The site on this Tox-PAAR-like domain-containing protein from Candidatus Paracaedibacteraceae poses a mixed chemical problem: a short, nonpolar strand lies among loops bearing acidic, polar and nonpolar groups. A binder, here a nanobody, has to cover the greasy surface while replacing the hydrogen bonds that buried polar groups would otherwise make with water. Every structure and effect on binding described here comes from computation, not experiment.

Target sequence: MAQLLVNNAIMMCSFGSAPCNLVVLDPTVQGGNNPMANIMDYVFPTNISGFKMCTSPGNPSVAAKFGAPSPCSPVISAPWAPGIPDVLVRNMPAVDNTCMLNCGFGGVINVNFAGQVNDMAT

Starting nanobody: EVQLQASGGGLVQAGGSLRLSCAASGRSLSGSVIAWFRQAPGKEREFVTAIIWNTGIPSYTDSVKGRFTISRDNAKNTVYLEMNSLKPEDTAVYYCATDRELADYIRLKTSGYDYWGQGTQVTVSS

The predicted pose of the binder on its target:
């Protein structure tokens, strides 16, 4: 069952060295006791602070070091996809743990833990 | 357990207004999302609007934005739908529905709602 994302969801980038917690500060809509995310909660550094080190060959700093890791500074220019169009959080589609973000340097950001287990996409 | 009673439907000419009510008994609507759905003949029930009881924050389907207004009255445990600038396309049986006090996000499908009122007919003539 797909689980809706809340504040402190745990994410991981395919080229990152460590996970990152999603930050959702707006408490207007909650699942249980946690602020719920929508597809617009994808902004670096507000919602996503980074995944420590990056090894992506699409990262110019990594390419310049012949593949040695560089600090993660993600380029995220599109919302979470695909989103949950029939569940609204702050009048935007919700996000579940199967949704993804793409970094402009080639990384794929996936959800390891939604931050809660009770509120489902369906 | 909650019981919902929808009322206020009727016959009105295009451009007219109606106010629907959804009165709840059996429990407080605190902590719930209350929605209006409508069903035209031969069609499935479709989402019209909902309100998060605790915050009063509404959501509307695109075809009714600017014309319909949902509100609640905590003292009367009642939700209202004020329908203005009515069109023949708004003709339907209107149902109110609510969930089991488990979340304050809005679901757009009927499967998101556990308790349903009896419908009230709205007919908009040309």
């Amino acid at each position: 069952m797909a689980q809706l994302l809340v504040n402190n969801a745990i994410m991981m980038c395919s080229f990152g060295s460590a996970p990152c917690n999603l930050v959702v500060l707006d408490p207007t809509v909650q699942g249980g006791n946690n602020p719920m995310a929508n597809i617009m909660d994808y902004v670096f550094p507000t919602n996503i602070s980074g995944f420590k080190m990056c090894t992506s060959p699409g990262n110019p700093s990594v390419a310049a070091k012949f593949g040695a890791p560089s600090p993660c500074s993600p380029v995220i220019s599109a919302p979470w996809a695909p989103g949950i169009p029939d569940v609204l959080v702050r009048n935007m589609p919700a996000v579940d743990n199967t949704c993804m973000l793409n970094c402009g340097f080639g990384g794929v950001i996936n959800v390891n833990f939604a931050g809660q287990v009770n509120d489902m996409a369906t | 357990e909650v019981q919902l009673q929808a009322s206020g439907g009727g016959l009105v000419q295009a451009g007219g207004s109606l106010r629907l009510s959804c009165a709840a008994s059996g429990r407080s609507l605190s902590g719930s999302v209350i929605a209006w759905f409508r069903q035209a003949p031969g069609k499935e029930r479709e989402f019209v609007t909902a309100i998060i009881w605790n915050t009063g924050i509404p959501s509307y389907t695109d075809s009714v934005k600017g014309r319909f207004t949902i509100s609640r009255d905590n003292a009367k445990n009642t939700v209202y739908l004020e329908m203005n600038s009515l069109k023949p396309e708004d003709t339907a049986v209107y149902y109110c529905a609510t969930d089991r006090e488990l979340a304050d996000y809005i679901r757009l499908k009927t499967s998101g709602y556990d308790y349903w009122g009896q419908g009230t007919q709205v007919t908009v003539s040309s």

Numbering is sequential along each chain and follows no antibody scheme. The starting nanobody lays CDR3 along target residues Asp86 to Leu88, while CDR2 meets target Asn91. Each variant is built on, and compared with, the baseline, meaning the best design so far.

## Variant 1: T55S and S59T

With T55S and S59T in CDR2, computed binding stays about level. Binder Thr55 only grazes target Thr28, and serine makes no lasting contact. At position 59, threonine keeps both the hydroxyl group and the hydrogen bond to target Asn91, which may explain the tolerance. The starting design remains the baseline.

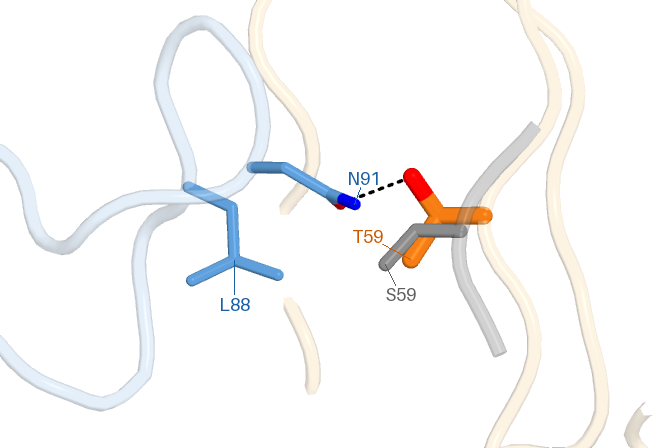
S59T is shown near target Leu88 and Asn91, with the old side chain gray, the new one orange and target residues blue. The close-ups each come from a single predicted structure, whose polar contacts are dashed; the text follows the consensus of the predictions, so the two can differ.

## Variant 2: S59N and K109N

Pairing S59N in CDR2 with K109N in CDR3 sends computed binding down. Binder Asn59 still hydrogen bonds to target Asn91. Binder Lys109 rests against target Asp86 and forms a salt bridge, whereas asparagine offers only a neutral hydrogen bond. The lost charge pair is a plausible cause, although neither change is tested alone.

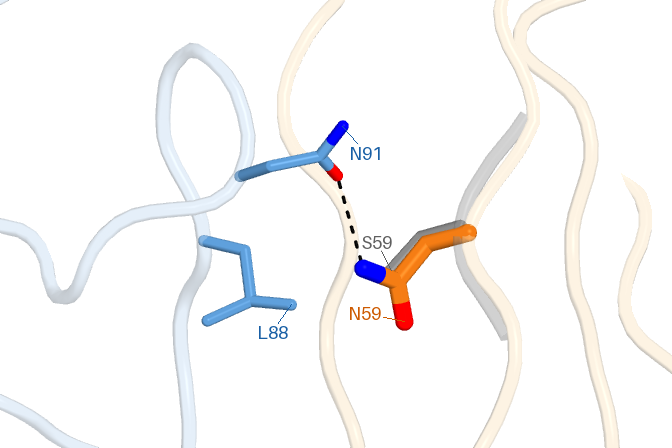
S59N is shown beside target Leu88 and Asn91.

## Variant 3: D104N and R107G

When CDR3 takes D104N and R107G, computed binding goes down sharply. In the baseline, binder Asp104 lies against target Val29, while Arg107 covers target Val87 and hydrogen bonds to the backbone of Met120 and Ala121. The variant cannot be placed reliably on the target, so its contacts are unknown. Removing the whole arginine side chain is the more drastic change and the likelier cause.

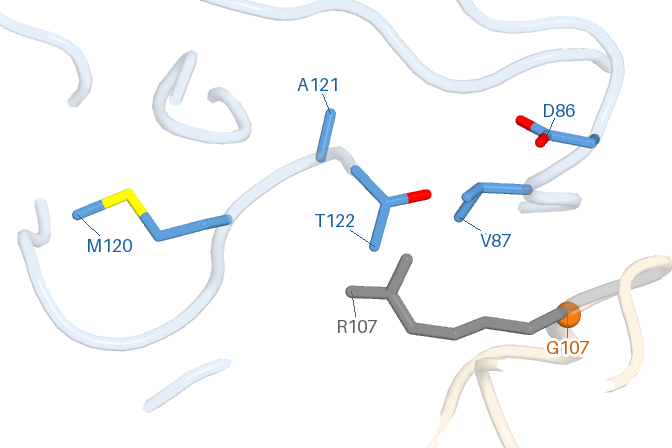
R107G is shown with target Asp86, Val87, Met120, Ala121 and Thr122.

## Variant 4: Y105G

The single CDR3 change Y105G lowers computed binding. The tyrosine sits among target Leu4, Met36, Val87 and Asp119 and hydrogen bonds to the aspartate, while glycine merely brushes the surface. Binder Arg107 also loses its bonds to the target backbone. New contacts from binder Ala103 to target Asp119, and from binder Asp104 to target Gln30, apparently cannot replace a ring that suits this largely nonpolar patch.

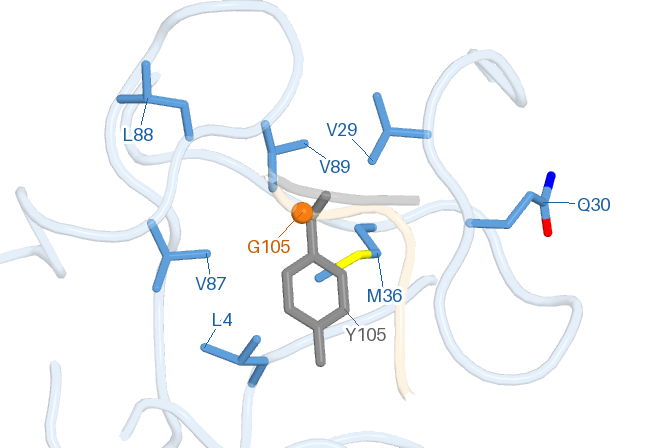
Y105G is shown among target residues including Leu4, Val29, Met36 and Val87.

## Variant 5: D99N

With D99N in CDR3, computed binding goes up. Neither side chain holds a contact with the target, but backbone hydrogen bonds appear between binder Leu102 and target Gly32, and between binder Asp104 and target Gln30. The effect seems indirect: removing the charge may let the loop settle differently. This variant becomes the baseline.

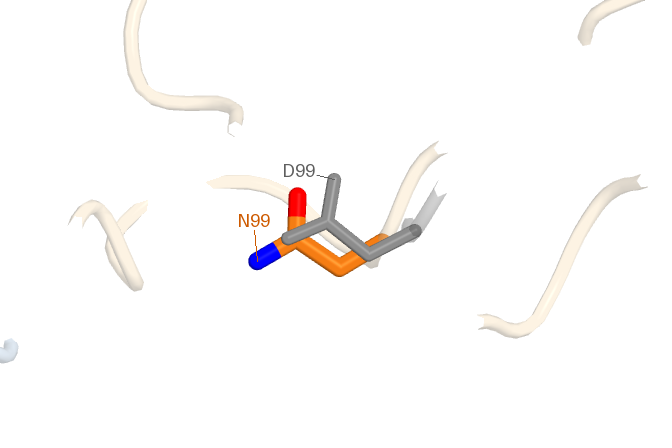
D99N is shown with no target residue near enough to draw.

## Variant 6: R107W

Introducing R107W into CDR3 brings computed binding down. Tryptophan lies against target Val87, Ala121 and Thr122 but lacks arginine's hydrogen bonds to the Met120 and Ala121 backbone. Binder Asp104 also loses a bond to the backbone of target Gln30. Aromatic bulk appears to be a poor substitute for a long, flexible donor that can reach backbone carbonyls.

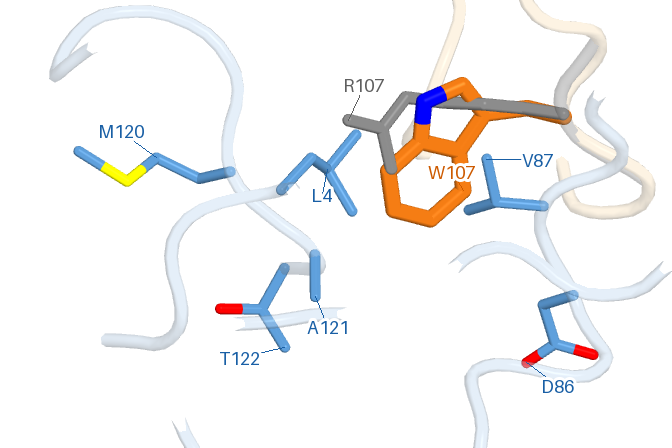
R107W is shown near target Val87, Met120, Ala121 and Thr122.

## Variant 7: D104N and R107F

Together, D104N and R107F in CDR3 drive computed binding far down. Binder Asn104 keeps hydrogen bonding to target Gln30 and now also reaches Val29 and the Thr28 backbone. Binder Phe107 touches target Val87 and Thr122, but its ring cannot supply arginine's hydrogen bonds. The contacts point toward position 107, though the pair does not separate the effects.

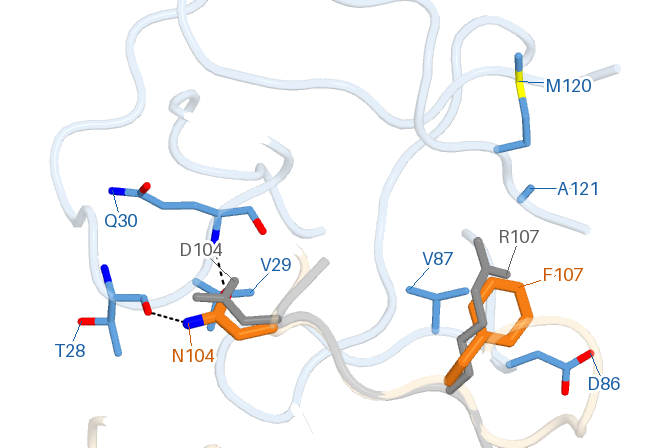
R107F and D104N are shown with target Thr28 to Gln30, Val87, Met120 and Ala121.

## Variant 8: P58Y

After P58Y in CDR2, computed binding goes down. Proline and tyrosine alike only skim target Asn91. The losses lie in CDR3, where Leu102 gives up its hydrogen bond to target Gly32 and Asp104 loses one to target Gln30. Proline's rigidity may help position the loops, but the local contacts do not explain the result.

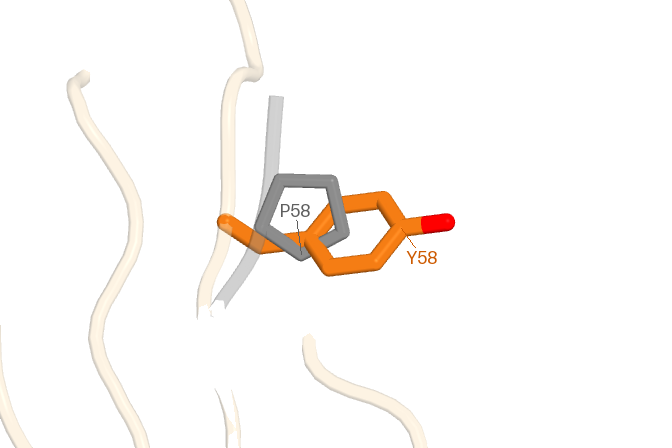
P58Y is shown without target residues, none being close enough to draw.

## Variant 9: I106W

The CDR3 change I106W produces a steep fall in computed binding. Binder Ile106 pairs its backbone with that of Leu88 in the target strand, and the variant yields no dependable model of the complex. Tryptophan has the same backbone groups, so the likely difficulty is bulk that prevents a close approach.

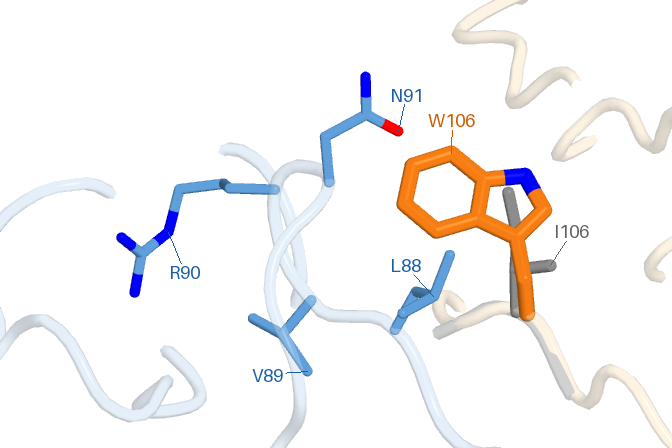
I106W is shown beside target Leu88, Val89, Arg90 and Asn91.

## Variant 10: Y105P and R107S

With Y105P and R107S in CDR3, computed binding goes down by a wide margin. No trustworthy arrangement on the target emerges. Proline lacks the aromatic ring that covers target Leu4, Met36 and Val87, and serine is probably too short to reach target Met120 and Ala121. Either loss could contribute.

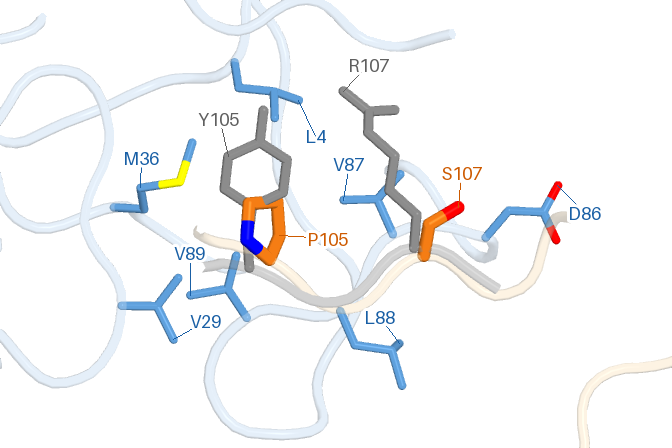
Y105P and R107S are shown with target Leu4, Val29, Met36 and Asp86 to Val89.

## Variant 11: I57L and R107Q

Combining I57L in CDR2 with R107Q in CDR3 lowers computed binding greatly. Leucine sits more snugly against target Thr28 than isoleucine does, and the backbone of binder Pro58 gains a hydrogen bond to target Asn91. Glutamine, however, only grazes target Asp86 and Val87 and drops arginine's bonds to the target backbone. This suggests that polarity without arginine's length and charge is insufficient, although I57L is not tested separately.

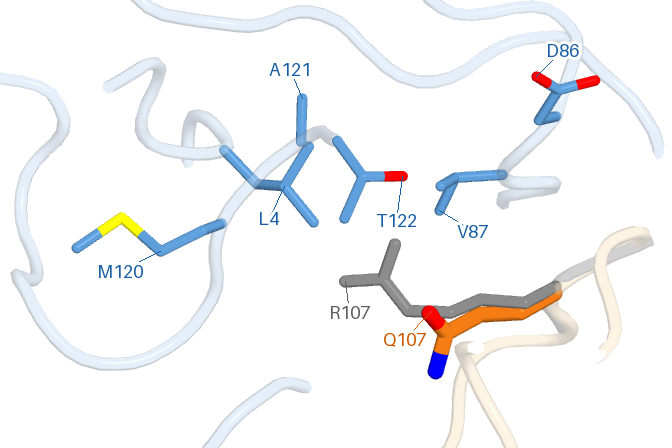
R107Q is shown near target Asp86, Val87, Met120 and Ala121.

## Variant 12: L108Y

When CDR3 carries L108Y, computed binding goes down. Like leucine, tyrosine pairs its backbone with target Asp86 and lies against Asp86 and Leu88. Elsewhere, hydrogen bonds disappear from binder Ser59 to target Asn91 and from binder Asp104 to target Gln30. The larger ring may shift the nanobody enough to disturb these more distant contacts.

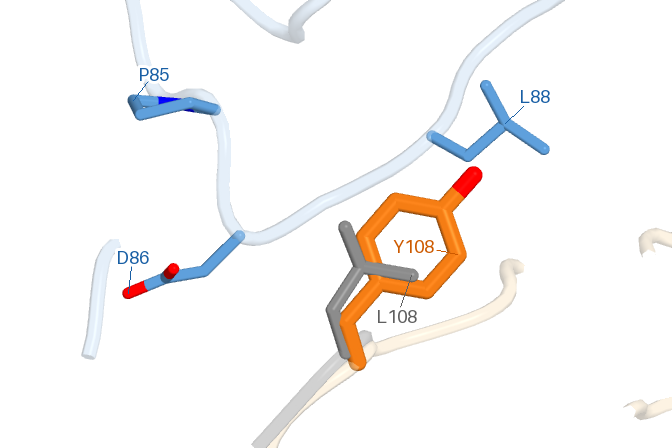
L108Y is shown with target Pro85, Asp86 and Leu88.

## Variant 13: I52W and S59N

The CDR2 pair I52W and S59N moves computed binding down. Binder position 52 trades a glancing contact with target Val29 for one with Thr28, while Asn59 keeps the hydrogen bond to target Asn91 and adds packing there. CDR3 loses its backbone pairing with target Gly32 and Gln30, a possible indirect cost that cannot be assigned to either change.

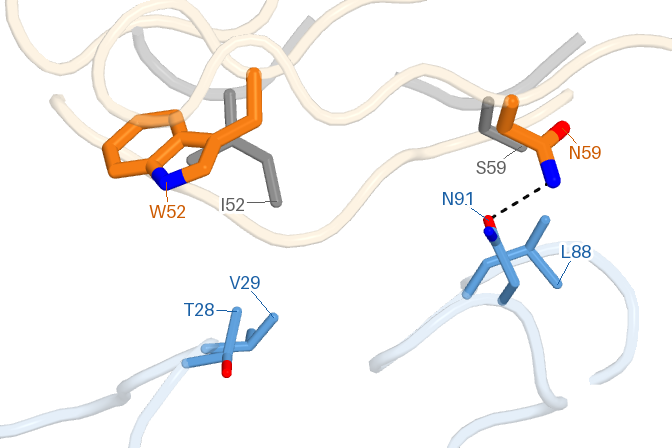
S59N and I52W are shown with target Thr28, Val29, Leu88 and Asn91.

## Variant 14: L102P and D104N

L102P and D104N in CDR3 leave computed binding essentially unchanged. Proline loses leucine's backbone hydrogen bond with target Gly32. Binder Asn104 gives up backbone pairing with target Gln30 but still bonds to it through the side chain and leans on Val29, while binder Pro58 gains a bond to target Asn91. Gains and losses may cancel, and neither change is carried forward here.

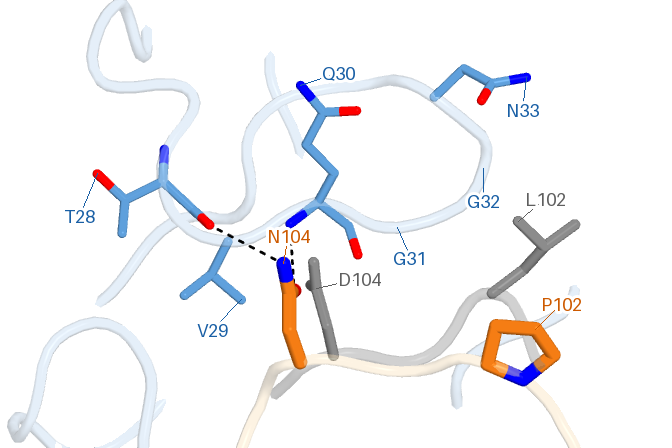
D104N and L102P are shown along target Thr28 to Asn33.

## Variant 15: A103G and D104N

With A103G and D104N in CDR3, computed binding goes up. Glycine, like alanine, only brushes target Gln30 and Asp119. Whereas binder Asp104 engages just target Gln30, Asn104 hydrogen bonds to the backbone of both Thr28 and Gln30 and rests on Val29. The bond from binder Leu102 to target Gly32 is lost. An amide can both donate and accept hydrogen bonds, and glycine's flexibility may help it fit, but the gain belongs to the pair. Both changes join the baseline.

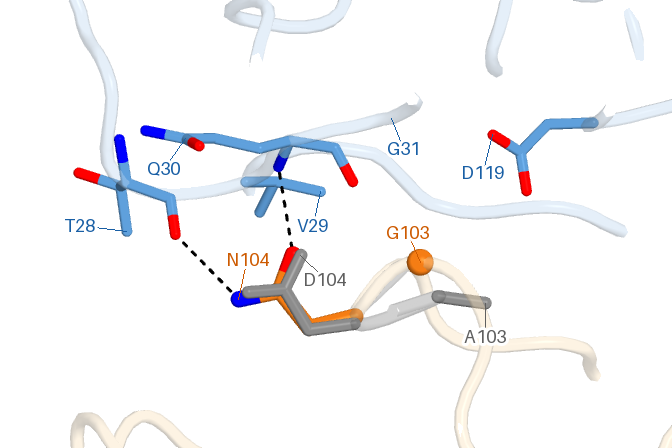
D104N and A103G are shown with target Thr28 to Gly31 and Asp119.

## Variant 16: T55V

The CDR2 change T55V raises computed binding. Valine swaps threonine's hydroxyl for a methyl group, and both residues touch target Thr28 only lightly, so the contacts leave the gain unexplained. A nonpolar group may cost less to shield from water here. The change is retained.

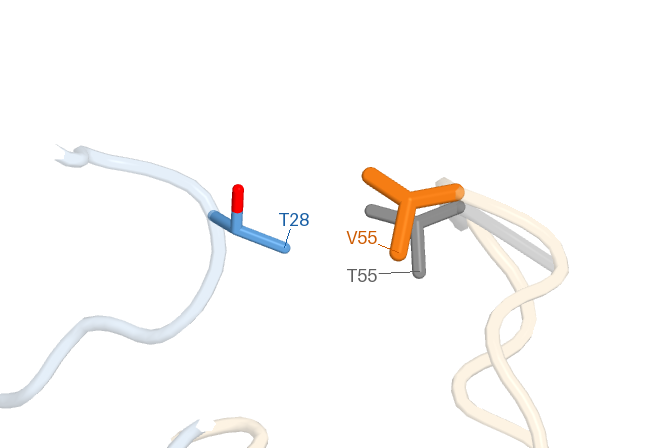
T55V is shown next to target Thr28.

## The resulting design

The best design carries T55V, D99N, A103G and D104N. Its computed binding is far above that of the starting nanobody, and its interface is predicted with confidence.

Final sequence: EVQLQASGGGLVQAGGSLRLSCAASGRSLSGSVIAWFRQAPGKEREFVTAIIWNVGIPSYTDSVKGRFTISRDNAKNTVYLEMNSLKPEDTAVYYCATNRELGNYIRLKTSGYDYWGQGTQVTVSS

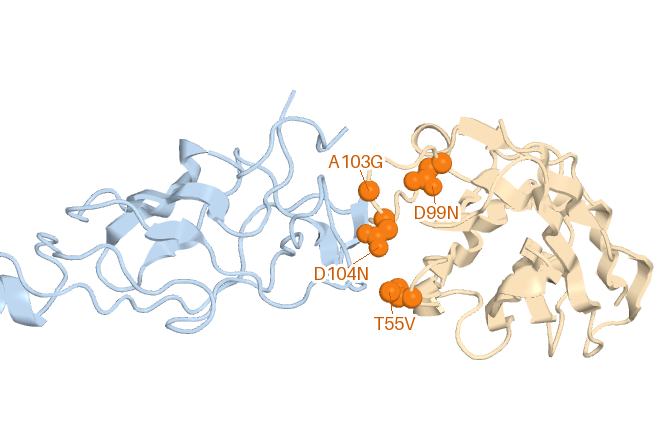
The whole final complex is shown with the target pale blue, the binder pale orange and side chains that differ from the start as orange spheres.

## What the target wants from a binder

The predictions favor an interface carried by binder positions 104 to 109, with much of its hydrogen bonding directed at the target backbone. Ile106 and Leu108 pair with target Leu88 and Asp86, and both fare better than the larger aromatics tried. Tyr105 supplies a ring for target Leu4, Met36 and Val87, plus a hydroxyl for Asp119. Arg107 provides a long donor that reaches target Met120 and Ala121, and every variant replacing it has lower computed binding. Lys109 stays against target Asp86, although the final model lacks the initial salt bridge.

Around this core, the predictions favor neutral Asn99, Asn104 together with Gly103, and nonpolar Val55 in the binder, with Pro58 and a small hydroxyl side chain at position 59 facing target Asn91. They disfavor stripping the side chains from positions 105 and 107, and adding aromatic bulk at 58, 106, 107 or 108.